Designing an antibody Fv against DinB

The target is the bacterial damage-inducible protein DinB: MNKLIERLDKAFSLTEDLVNGLTIQELALTLGDLPSNIIGEQVWCIVGARESYLQAIIHNEWIGFSCSLNDLSSHSSVMDSLETSSRSLMENIQSVELNDTQTDFLFTLLEHEVMHHGQLIRYMYGNKLTFPESWTKRYTV

The starting Fv, with each chain numbered sequentially, is: VH: QVQLVQSGAEVKKPGASVKVSCKAFGYTDTNSIVHWVRQAPGQGLEWVGWIILSDGYTNYAQKFQGRVTMTRDTSISTAYMELSRLRSDDTAVYYCARRKGAGTLEYIWGQGTMVTVSS VL: DIQMTQSPSSVSASVGDRVTIACRASESVISYLNWYQQRPGKAPQLLIYAASSLASGVPSRFSGSGSGTDFTLTINSLQPEDFATYYCQQDYFIQWTFGGGTKLEIK

Computed backbone of the complex, before any changes:
Amino acid sequence: MNKLIERLDKAFSLTEDLVNGLTIQELALTLGDLPSNIIGEQVWCIVGARESYLQAIIHNEWIGFSCSLNDLSSHSSVMDSLETSSRSLMENIQSVELNDTQTDFLFTLLEHEVMHHGQLIRYMYGNKLTFPESWTKRYTV
Amino acid sequence: QVQLVQSGAEVKKPGASVKVSCKAFGYTDTNSIVHWVRQAPGQGLEWVGWIILSDGYTNYAQKFQGRVTMTRDTSISTAYMELSRLRSDDTAVYYCARRKGAGTLEYIWGQGTMVTVSS
Amino acid sequence: DIQMTQSPSSVSASVGDRVTIACRASESVISYLNWYQQRPGKAPQLLIYAASSLASGVPSRFSGSGSGTDFTLTINSLQPEDFATYYCQQDYFIQWTFGGGTKLEIK
């Protein structure tokens, strides 16, 4: 459990570092001619998953995807959503013994966010954007 | 048409224990969480803890840690809350609450169980 | 721990009045905020869940609004049976917390 929480916290901090280093215009970038959404929508999915898997943990049951981030045109709104979703999840889980079902939701959340990191690496390269130092240390980029 | 029915009122002396039951009717699954909440006379609502029916995992409010034990018997759709080393300020109505069904955020509550602790 | 603050602690109003009750969370609960009505001697009854969703069988004169930290329960045409205490409750953290309650008294 402690290692899983550490890995989640690390993954969450990496997402914040990446988005903090992007402009609001850069959050609107796609993968050019490839089928893709925008970077901001990748982040929207990350926030929604953090919130939705927290709900699944709270209720011991998947109750569907939802996301409170509704303004992708405001950098501060995106950063606030990342910070709030991270803090809320950590406050809920760090002092509580979770069962196997709840722990599986946390593993699924970690997998989901890291999978988005893999996608975001493609957006960053495709748009010739610079990675934060934390990403070059964590990933071979 | 789901319903929670709780056990009857209890009168206890300080130092004793009480076990309150909460039987569920109309439910078809065991993945749900049962919350326990109490209310002292003239006071607000105070969360005691919860139990996950499928595996018996519990989470208790810090105030009750070490004195409360929550259990369940899924064969009769019943959750239990036991409070030990009772004192006069444990006098309260004890409620169970549970989600109305899978996939909803709507809660239903039992009718309450009055526990009176008198010296 | 997350704190839930209700105001006012009591209110007196007449039948037909519009009454509002406020609830503030010390941290964002997004929209995972419930409202309960408790009549004297009875169990709490859910009025509103998910900030604004009306629970089954609840009259349409009840409504909820808000998100994040600030929430409001509104009763648009107060009826005699609405004498009760009202509680907000957050359902976003594993441990529930309740507001202190608002006692509604009819003049």
């Amino acid at each position: 459990m402690n290692k899983l929480i550490e890995r989640l916290d690390k993954a969450f901090s990496l997402t914040e570092d990446l988005v903090n280093g992007l402009t609001i215009q850069e959050l609107a970038l796609t993968l050019g001619d490839l089928p893709s959404n925008i970077i901001g929508e990748q982040v929207w999915c990350i926030v929604g998953a953090r919130e939705s898997y927290l709900q699944a943990i709270i209720h011991n049951e998947w109750i569907g995807f939802s996301c409170s981030l509704n303004d992708l045109s405001s950098h501060s709104s995106v950063m606030d959503s990342l910070e709030t979703s991270s803090r809320s999840l950590m406050e809920n889980i760090q002092s509580v013994e979770l069962n196997d079902t709840q722990t599986d939701f946390l593993f699924t959340l970690l997998e989901h966010e890291v999978m988005h990191h893999g996608q975001l690496i493609r957006y960053m390269y495709g748009n010739k954007l610079t990675f934060p130092e934390s990403w070059t240390k964590r990933y071979t980029v | 048409q789901v319903q929670l029915v709780q056990s009857g009122a209890e009168v206890k002396k300080p130092g004793a224990s009480v076990k309150v039951s909460c039987k569920a009717f109309g439910y078809t699954d065991t993945n749900s969480i049962v919350h326990w909440v109490r209310q002292a006379p003239g006071q607000g609502l105070e969360w005691v803890g919860w139990i996950i029916l499928s595996d018996g995992y519990t989470n208790y409010a810090q105030k009750f840690q070490g004195r409360v034990t929550m259990t369940r018997d899924t064969s009769i759709s019943t959750a239990y809350m036991e409070l030990s080393r009772l004192r006069s300020d444990d006098t309260a109505v004890y409620y169970c609450a549970r989600r109305k069904g899978a996939g909803t955020l709507e809660y239903i509550w039992g009718q309450g169980t009055m526990v009176t602790v008198s010296s | 721990d997350i704190q839930m603050t209700q105001s006012p602690s009591s209110v007196s109003a007449s039948v037909g009045d519009r009454v509002t009750i406020a609830c503030r969370a010390s941290e964002s609960v997004i929209s995972y905020l419930n409202w309960y009505q408790q009549r004297p001697g009875k169990a709490p009854q859910l009025l509103i869940y998910a900030a604004s969703s009306l629970a089954s069988g609840v009259p349409s004169r009840f409504s909820g609004s808000g998100s994040g930290t600030d929430f409001t329960l509104t009763i648009n045409s107060l009826q005699p049976e609405d004498f009760a205490t009202y509680y907000c409750q957050q359902d976003y953290f594993i441990q529930w917390t309740f507001g202190g309650g608002t006692k509604l008294e009819i003049k």

All structures and binding outcomes here are computational predictions, not assay results.

Is the heavy-chain N59→L/Y107→S variant worse at binding than the starting design?

Result: No, they are predicted to be comparable, and the starting design remains the parent. Leucine rests against target V96, which asparagine only grazed, while serine gives up the tyrosine's hydrogen bond to target H59. The effects may cancel, or both may be small.

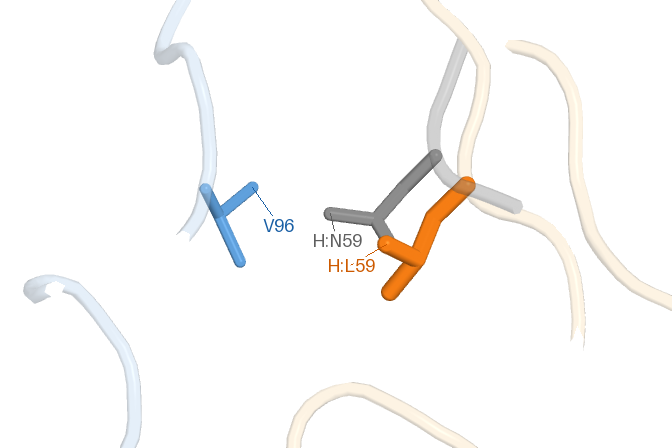
Heavy-chain N59→L beside target V96, with the old side chain gray, the new one orange and target residues blue. Throughout, dashed lines are the polar contacts of just the one model drawn; the text counts only contacts that most of the models share.

Does heavy-chain R99→K/light-chain E27→H make the binder less effective?

Result: No, more effective in the prediction, and this variant becomes the parent. Lysine keeps arginine's packing on target H59 and its salt bridge to target E61. Histidine hardly reaches target E91, but it replaces a negative charge that sat close to that glutamate. Relief of repulsion is a plausible reason, though neither mutation is tested alone.

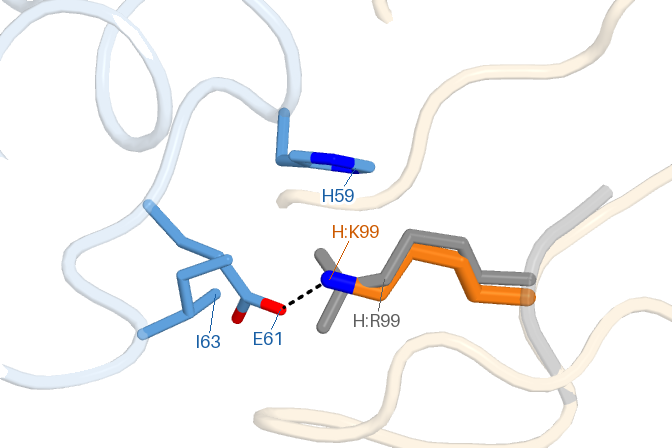
Heavy-chain R99→K with target H59, E61 and I63.

Suppose the parent receives heavy-chain I33→N/G103→R. Is that an upgrade?

Result: No, a predicted downgrade, so the parent stays. Isoleucine lay against target H59 and N60, whereas asparagine hydrogen-bonds to the backbone of target I58. Heavy-chain W50 also loses its packing on that isoleucine. Arginine preserves glycine's backbone hydrogen bond to target E61, so lost packing seems the likelier cost.

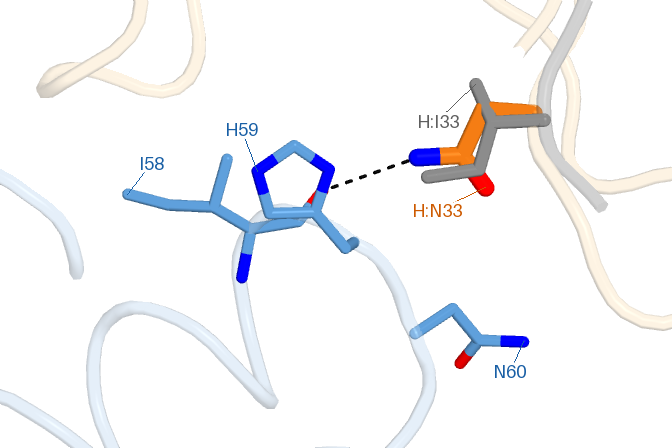
Heavy-chain I33→N with target I58, H59 and N60.

Which way does affinity move with light-chain F93→S?

Result: Predicted affinity moves downward, and the mutation is dropped. Phenylalanine pressed against target N92, but the small serine only brushes it and target I58. Heavy-chain W50 again slips off target I58. New hydrogen bonds from light-chain Y92 to target Q55 and S88 apparently cannot make up for the missing ring.

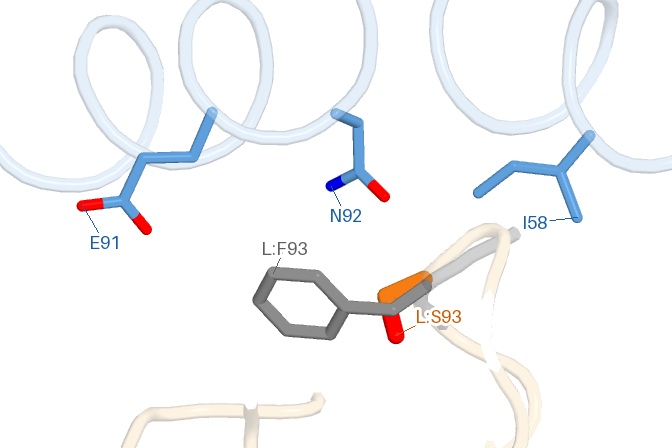
Light-chain F93→S with target I58, E91 and N92.

Is light-chain Y32→N a gain, a loss or neutral for binding?

Result: A computed loss, leaving the parent unchanged. Tyrosine both packed on target Q55 and hydrogen-bonded to target S66, while asparagine only hydrogen-bonds to Q55. Although light-chain Y92 picks up packing on that glutamine, position 32 seems to need tyrosine's reach.

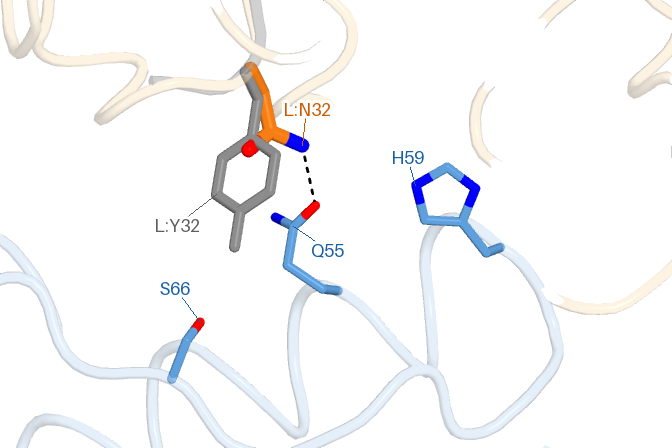
Light-chain Y32→N with target Q55, H59 and S66.

If the parent acquires heavy-chain I52→L/heavy-chain N59→S/light-chain I94→W, where does binding go?

Result: Downward, the prediction says, and none is kept. Tryptophan spreads over target I57, I58, N92, V96 and L98, a broader patch than isoleucine covered. Leucine still meets target N60, and serine has no lasting contact. However, heavy-chain I33, W50 and D55 lose their packing on target N60, I58 and N99, respectively. The bulky ring may unsettle its neighbors, but the mutations' effects cannot be separated.

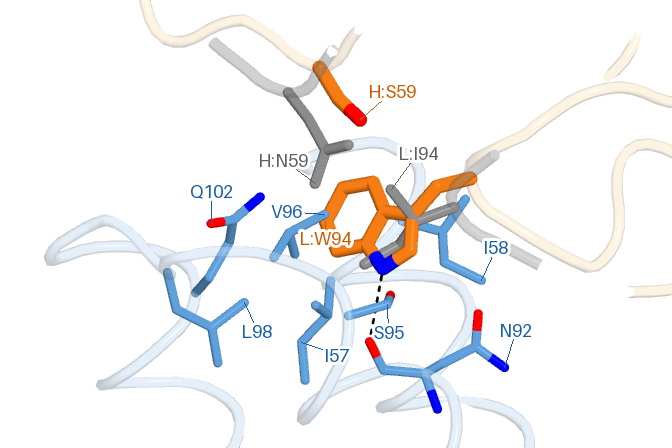
Light-chain I94→W and heavy-chain N59→S with target residues including I57, I58, N92, V96 and L98.

Is the heavy-chain I52→H variant worse at binding than the parent?

Result: Yes, it is predicted to be far worse, and it is discarded. Isoleucine in this CDR-H2 position packed against target N60. With histidine, the complex cannot be placed reliably, so there are no new contacts to interpret. A polar ring may fit poorly where an aliphatic side chain sat.

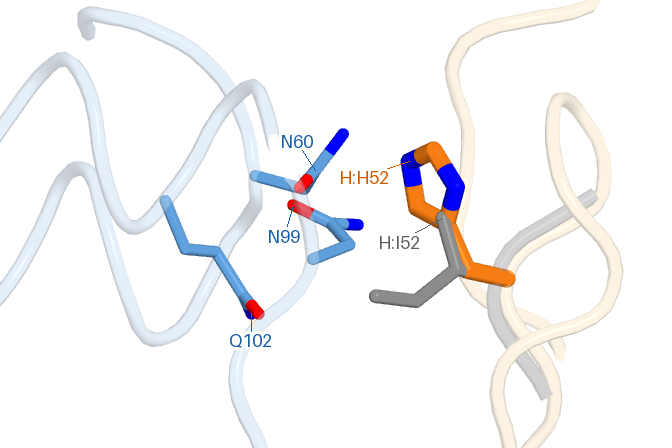
Heavy-chain I52→H with target N60, N99 and Q102.

Does heavy-chain L105→Y/light-chain F93→L render the binder less effective?

Result: Yes, less effective as modelled, so the parent stands. Tyrosine keeps the packing on target H59 and extends it to target I63, while leucine still lies on target N92, as phenylalanine did. These contacts do not explain the decline.

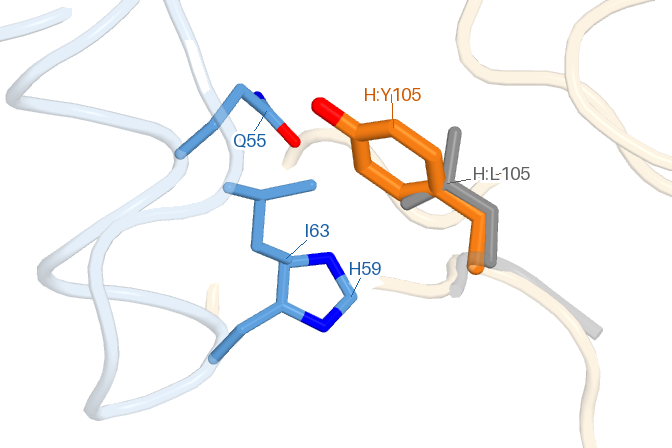
Heavy-chain L105→Y with target Q55, H59 and I63.

Suppose heavy-chain N31→A is swapped in. Is that an upgrade?

Result: No, predicted binding is more of a wash, and the parent keeps asparagine. This CDR-H1 residue hydrogen-bonds to target N60 through its backbone, which alanine also does. That probably explains why the side chain matters little here.

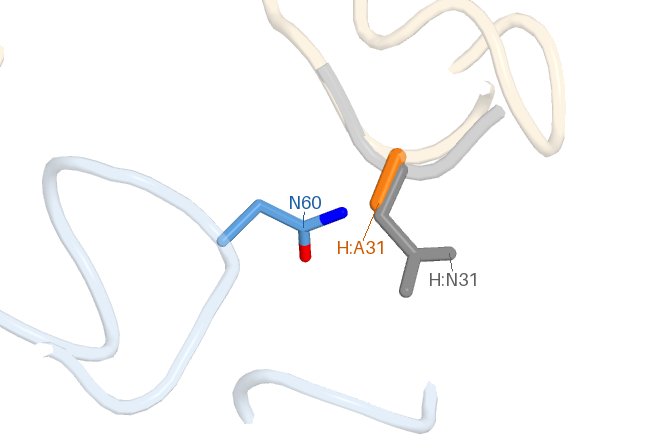
Heavy-chain N31→A with target N60.

Which direction does affinity take with heavy-chain Y57→V?

Result: Computed affinity stays about level, and the mutation is not adopted. Tyrosine covered the target loop at E97, L98 and N99, of which valine misses L98. Meanwhile, heavy-chain N59 gains a hydrogen bond to the backbone of target E97, and the backbone of light-chain Y92 bonds to target N92, perhaps compensating. The ring appears dispensable.

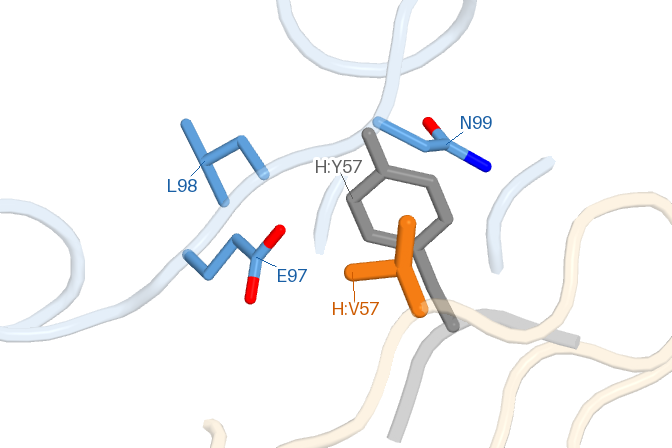
Heavy-chain Y57→V with target E97, L98 and N99.

Does heavy-chain Y57→L/heavy-chain G103→K/light-chain F93→Y count as gain, loss or neutral?

Result: A predicted gain, and all three pass into the new parent. Leucine covers target E97, L98 and N99 as tyrosine did, and lysine retains the backbone bond to target E61. Light-chain Y93 keeps a ring on target N92 and adds a hydrogen bond to target E91, whose carboxylate suits a hydroxyl donor. That bond may help outweigh heavy-chain W50 leaving target I58, but no single mutation can claim the credit.

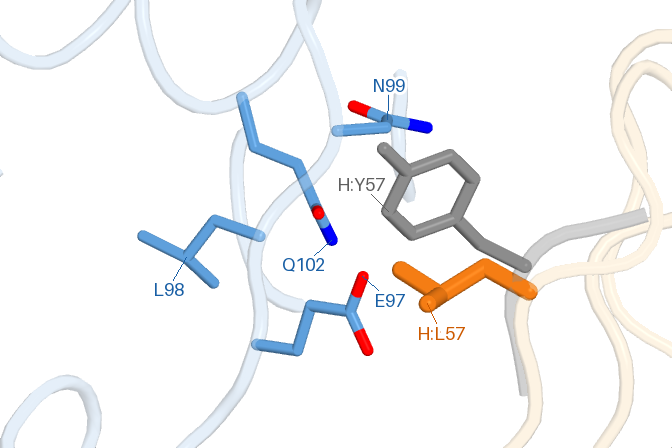
Heavy-chain Y57→L with target E97, L98, N99 and Q102.

If this parent acquires light-chain I30→H, which way does binding move?

Result: Downward in the model, so isoleucine stays. It packed against target E51, whereas histidine only skims target E51, S68, T84 and S88. Light-chain Y32 also loses its hydrogen bond to target S66, and light-chain I94 its packing on target N92. The light chain appears to sit less snugly.

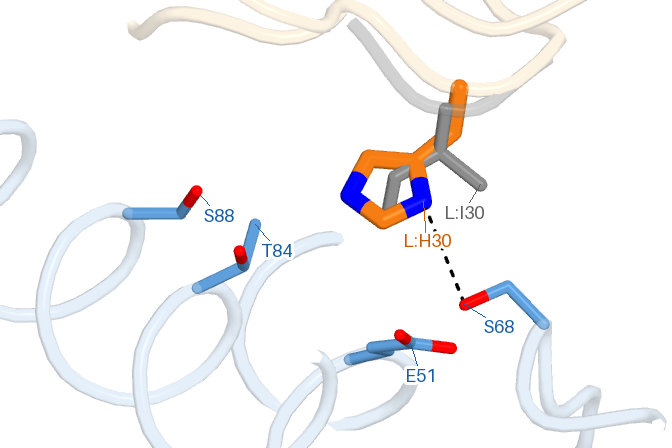
Light-chain I30→H with target E51, S68, T84 and S88.

Is the light-chain Y93→L variant a worse binder than the parent?

Result: Yes, worse by prediction, and tyrosine is retained. Leucine still packs on target N92 but cannot hydrogen-bond to target E91. This lone mutation suggests that the hydroxyl, the ring or both offer something that aliphatic packing does not.

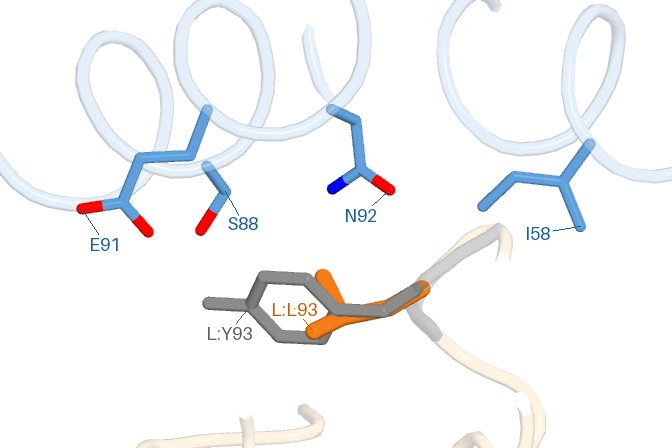
Light-chain Y93→L with target I58, S88, E91 and N92.

Does light-chain S28→V leave the binder less effective?

Result: No, it is predicted to be more effective, and this variant becomes the parent. Serine scarcely met target T84, while valine settles against it, plausibly because its branched nonpolar side chain suits threonine's methyl group. The gain comes even though light-chain Y92 loses its hydrogen bond to target S88.

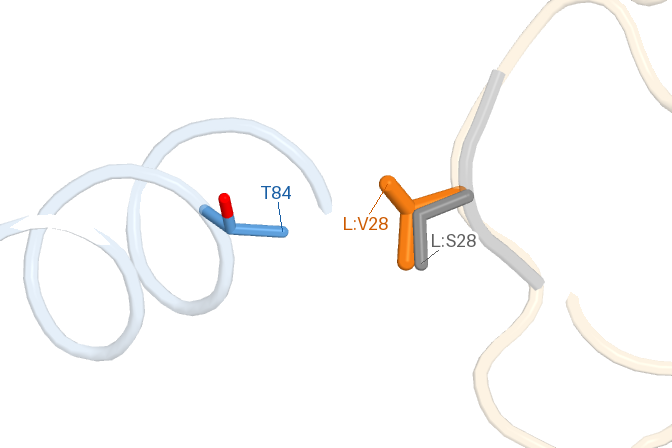
Light-chain S28→V with target T84.

Suppose heavy-chain A102→P/K103→P is introduced. Is binding upgraded?

Result: No, the predicted downgrade is large, and both are rejected. Position 102 only grazes target E61 either way, but position 103 loses its backbone hydrogen bond to that residue. Glycine, arginine and lysine all made this bond. Proline lacks their backbone NH, and adjacent prolines may also distort CDR-H3.

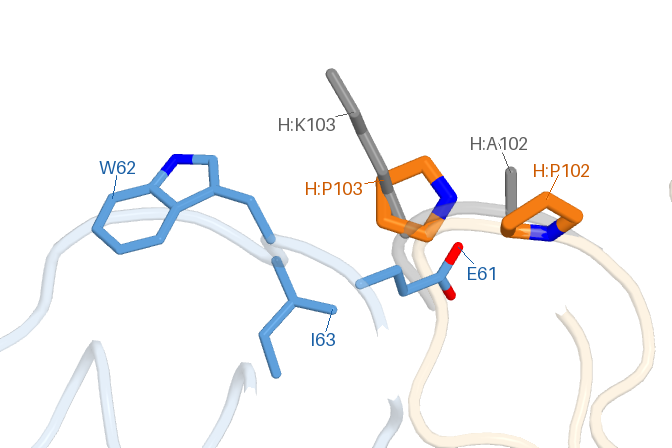
Heavy-chain A102→P/K103→P with target E61, W62 and I63.

Where does affinity move with heavy-chain L57→F/light-chain D91→Y?

Result: Modelled affinity falls steeply, and the parent is kept. Phenylalanine covers the same target residues as leucine. Tyrosine presses onto target H59, which aspartate only brushed, while heavy-chain K99 loses its packing and heavy-chain Y107 its hydrogen bond to that histidine. Heavy-chain D55 also stops packing on target N99. Crowding around target H59 is a reasonable guess, though either mutation could contribute.

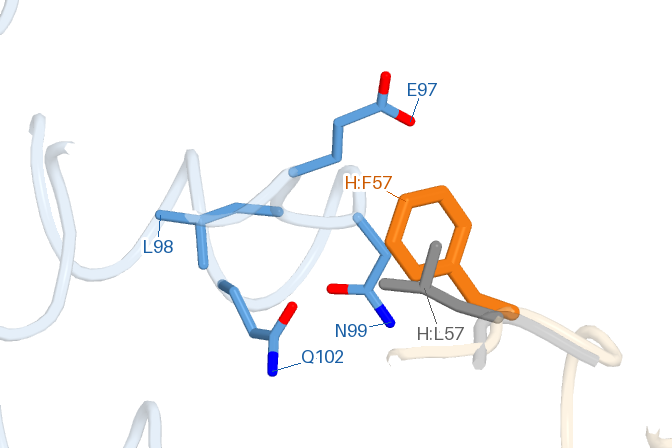
Heavy-chain L57→F with target E97, L98, N99 and Q102.

Is heavy-chain S54→H/heavy-chain L57→I/light-chain Y93→R a gain, a loss or neutral?

Result: A predicted loss, so none carries forward. Histidine gives up serine's faint contact with target N60, and isoleucine misses target L98. Arginine replaces the hydrogen bond to target E91 with a salt bridge, but both it and light-chain I94 lose packing on target N92. Since valine at heavy-chain 57 missed target L98 without evident cost, the lost light-chain packing is the stronger suspect.

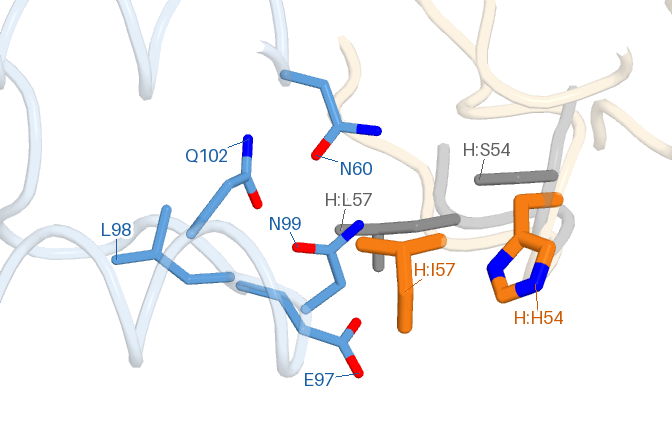
Heavy-chain S54→H/L57→I with target N60, E97, L98, N99 and Q102.

The best design overall carries heavy-chain Y57→L/R99→K/G103→K and light-chain E27→H/S28→V/F93→Y. It is predicted to bind far better than the start, with a confidently modelled interface. Its sequence is: VH: QVQLVQSGAEVKKPGASVKVSCKAFGYTDTNSIVHWVRQAPGQGLEWVGWIILSDGLTNYAQKFQGRVTMTRDTSISTAYMELSRLRSDDTAVYYCARKKGAKTLEYIWGQGTMVTVSS VL: DIQMTQSPSSVSASVGDRVTIACRASHVVISYLNWYQQRPGKAPQLLIYAASSLASGVPSRFSGSGSGTDFTLTINSLQPEDFATYYCQQDYYIQWTFGGGTKLEIK

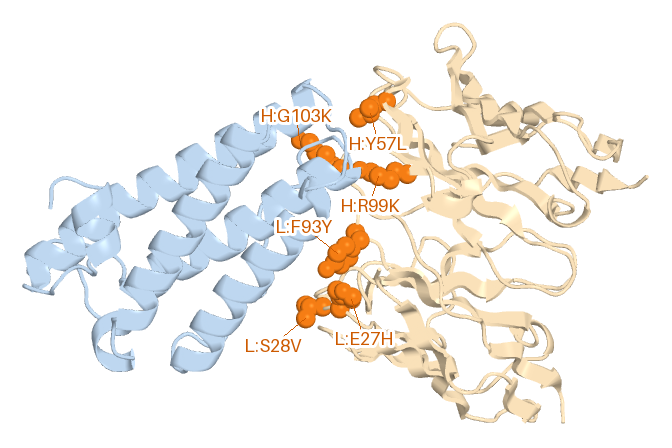
The final complex, with the target pale blue, the binder pale orange and side chains that differ from the start as orange spheres.

On the heavy chain, the predictions favor a close fit around target H59, N60 and E61. That means aliphatic side chains at 33, 52 and 105, a positive charge at 99, and a backbone at 103 that can hydrogen-bond to target E61. Heavy-chain Y107 bonds to target H59, though it may be replaceable. Heavy-chain D55 and L57 hold the target's E97–N99 loop, and positions 31 and 57 tolerate smaller side chains.

On the light chain, they favor branched nonpolar residues at 28 and 30, against target T84 and E51, and tyrosines at 32 and 93 that both pack and hydrogen-bond. Light-chain Y92 and I94 complete the packing around target L54, I58, S88, N92 and V96.

The predictions argue against histidine at heavy-chain 52 or light-chain 30, and against shrinking light-chain 32 or 93. Less directly, because the mutations came in combinations, they discourage an acidic residue near target E91, prolines at heavy-chain 102 and 103, and large rings at light-chain 91 or 94. Variants that add new contacts while giving up established packing often fare worse in the predictions.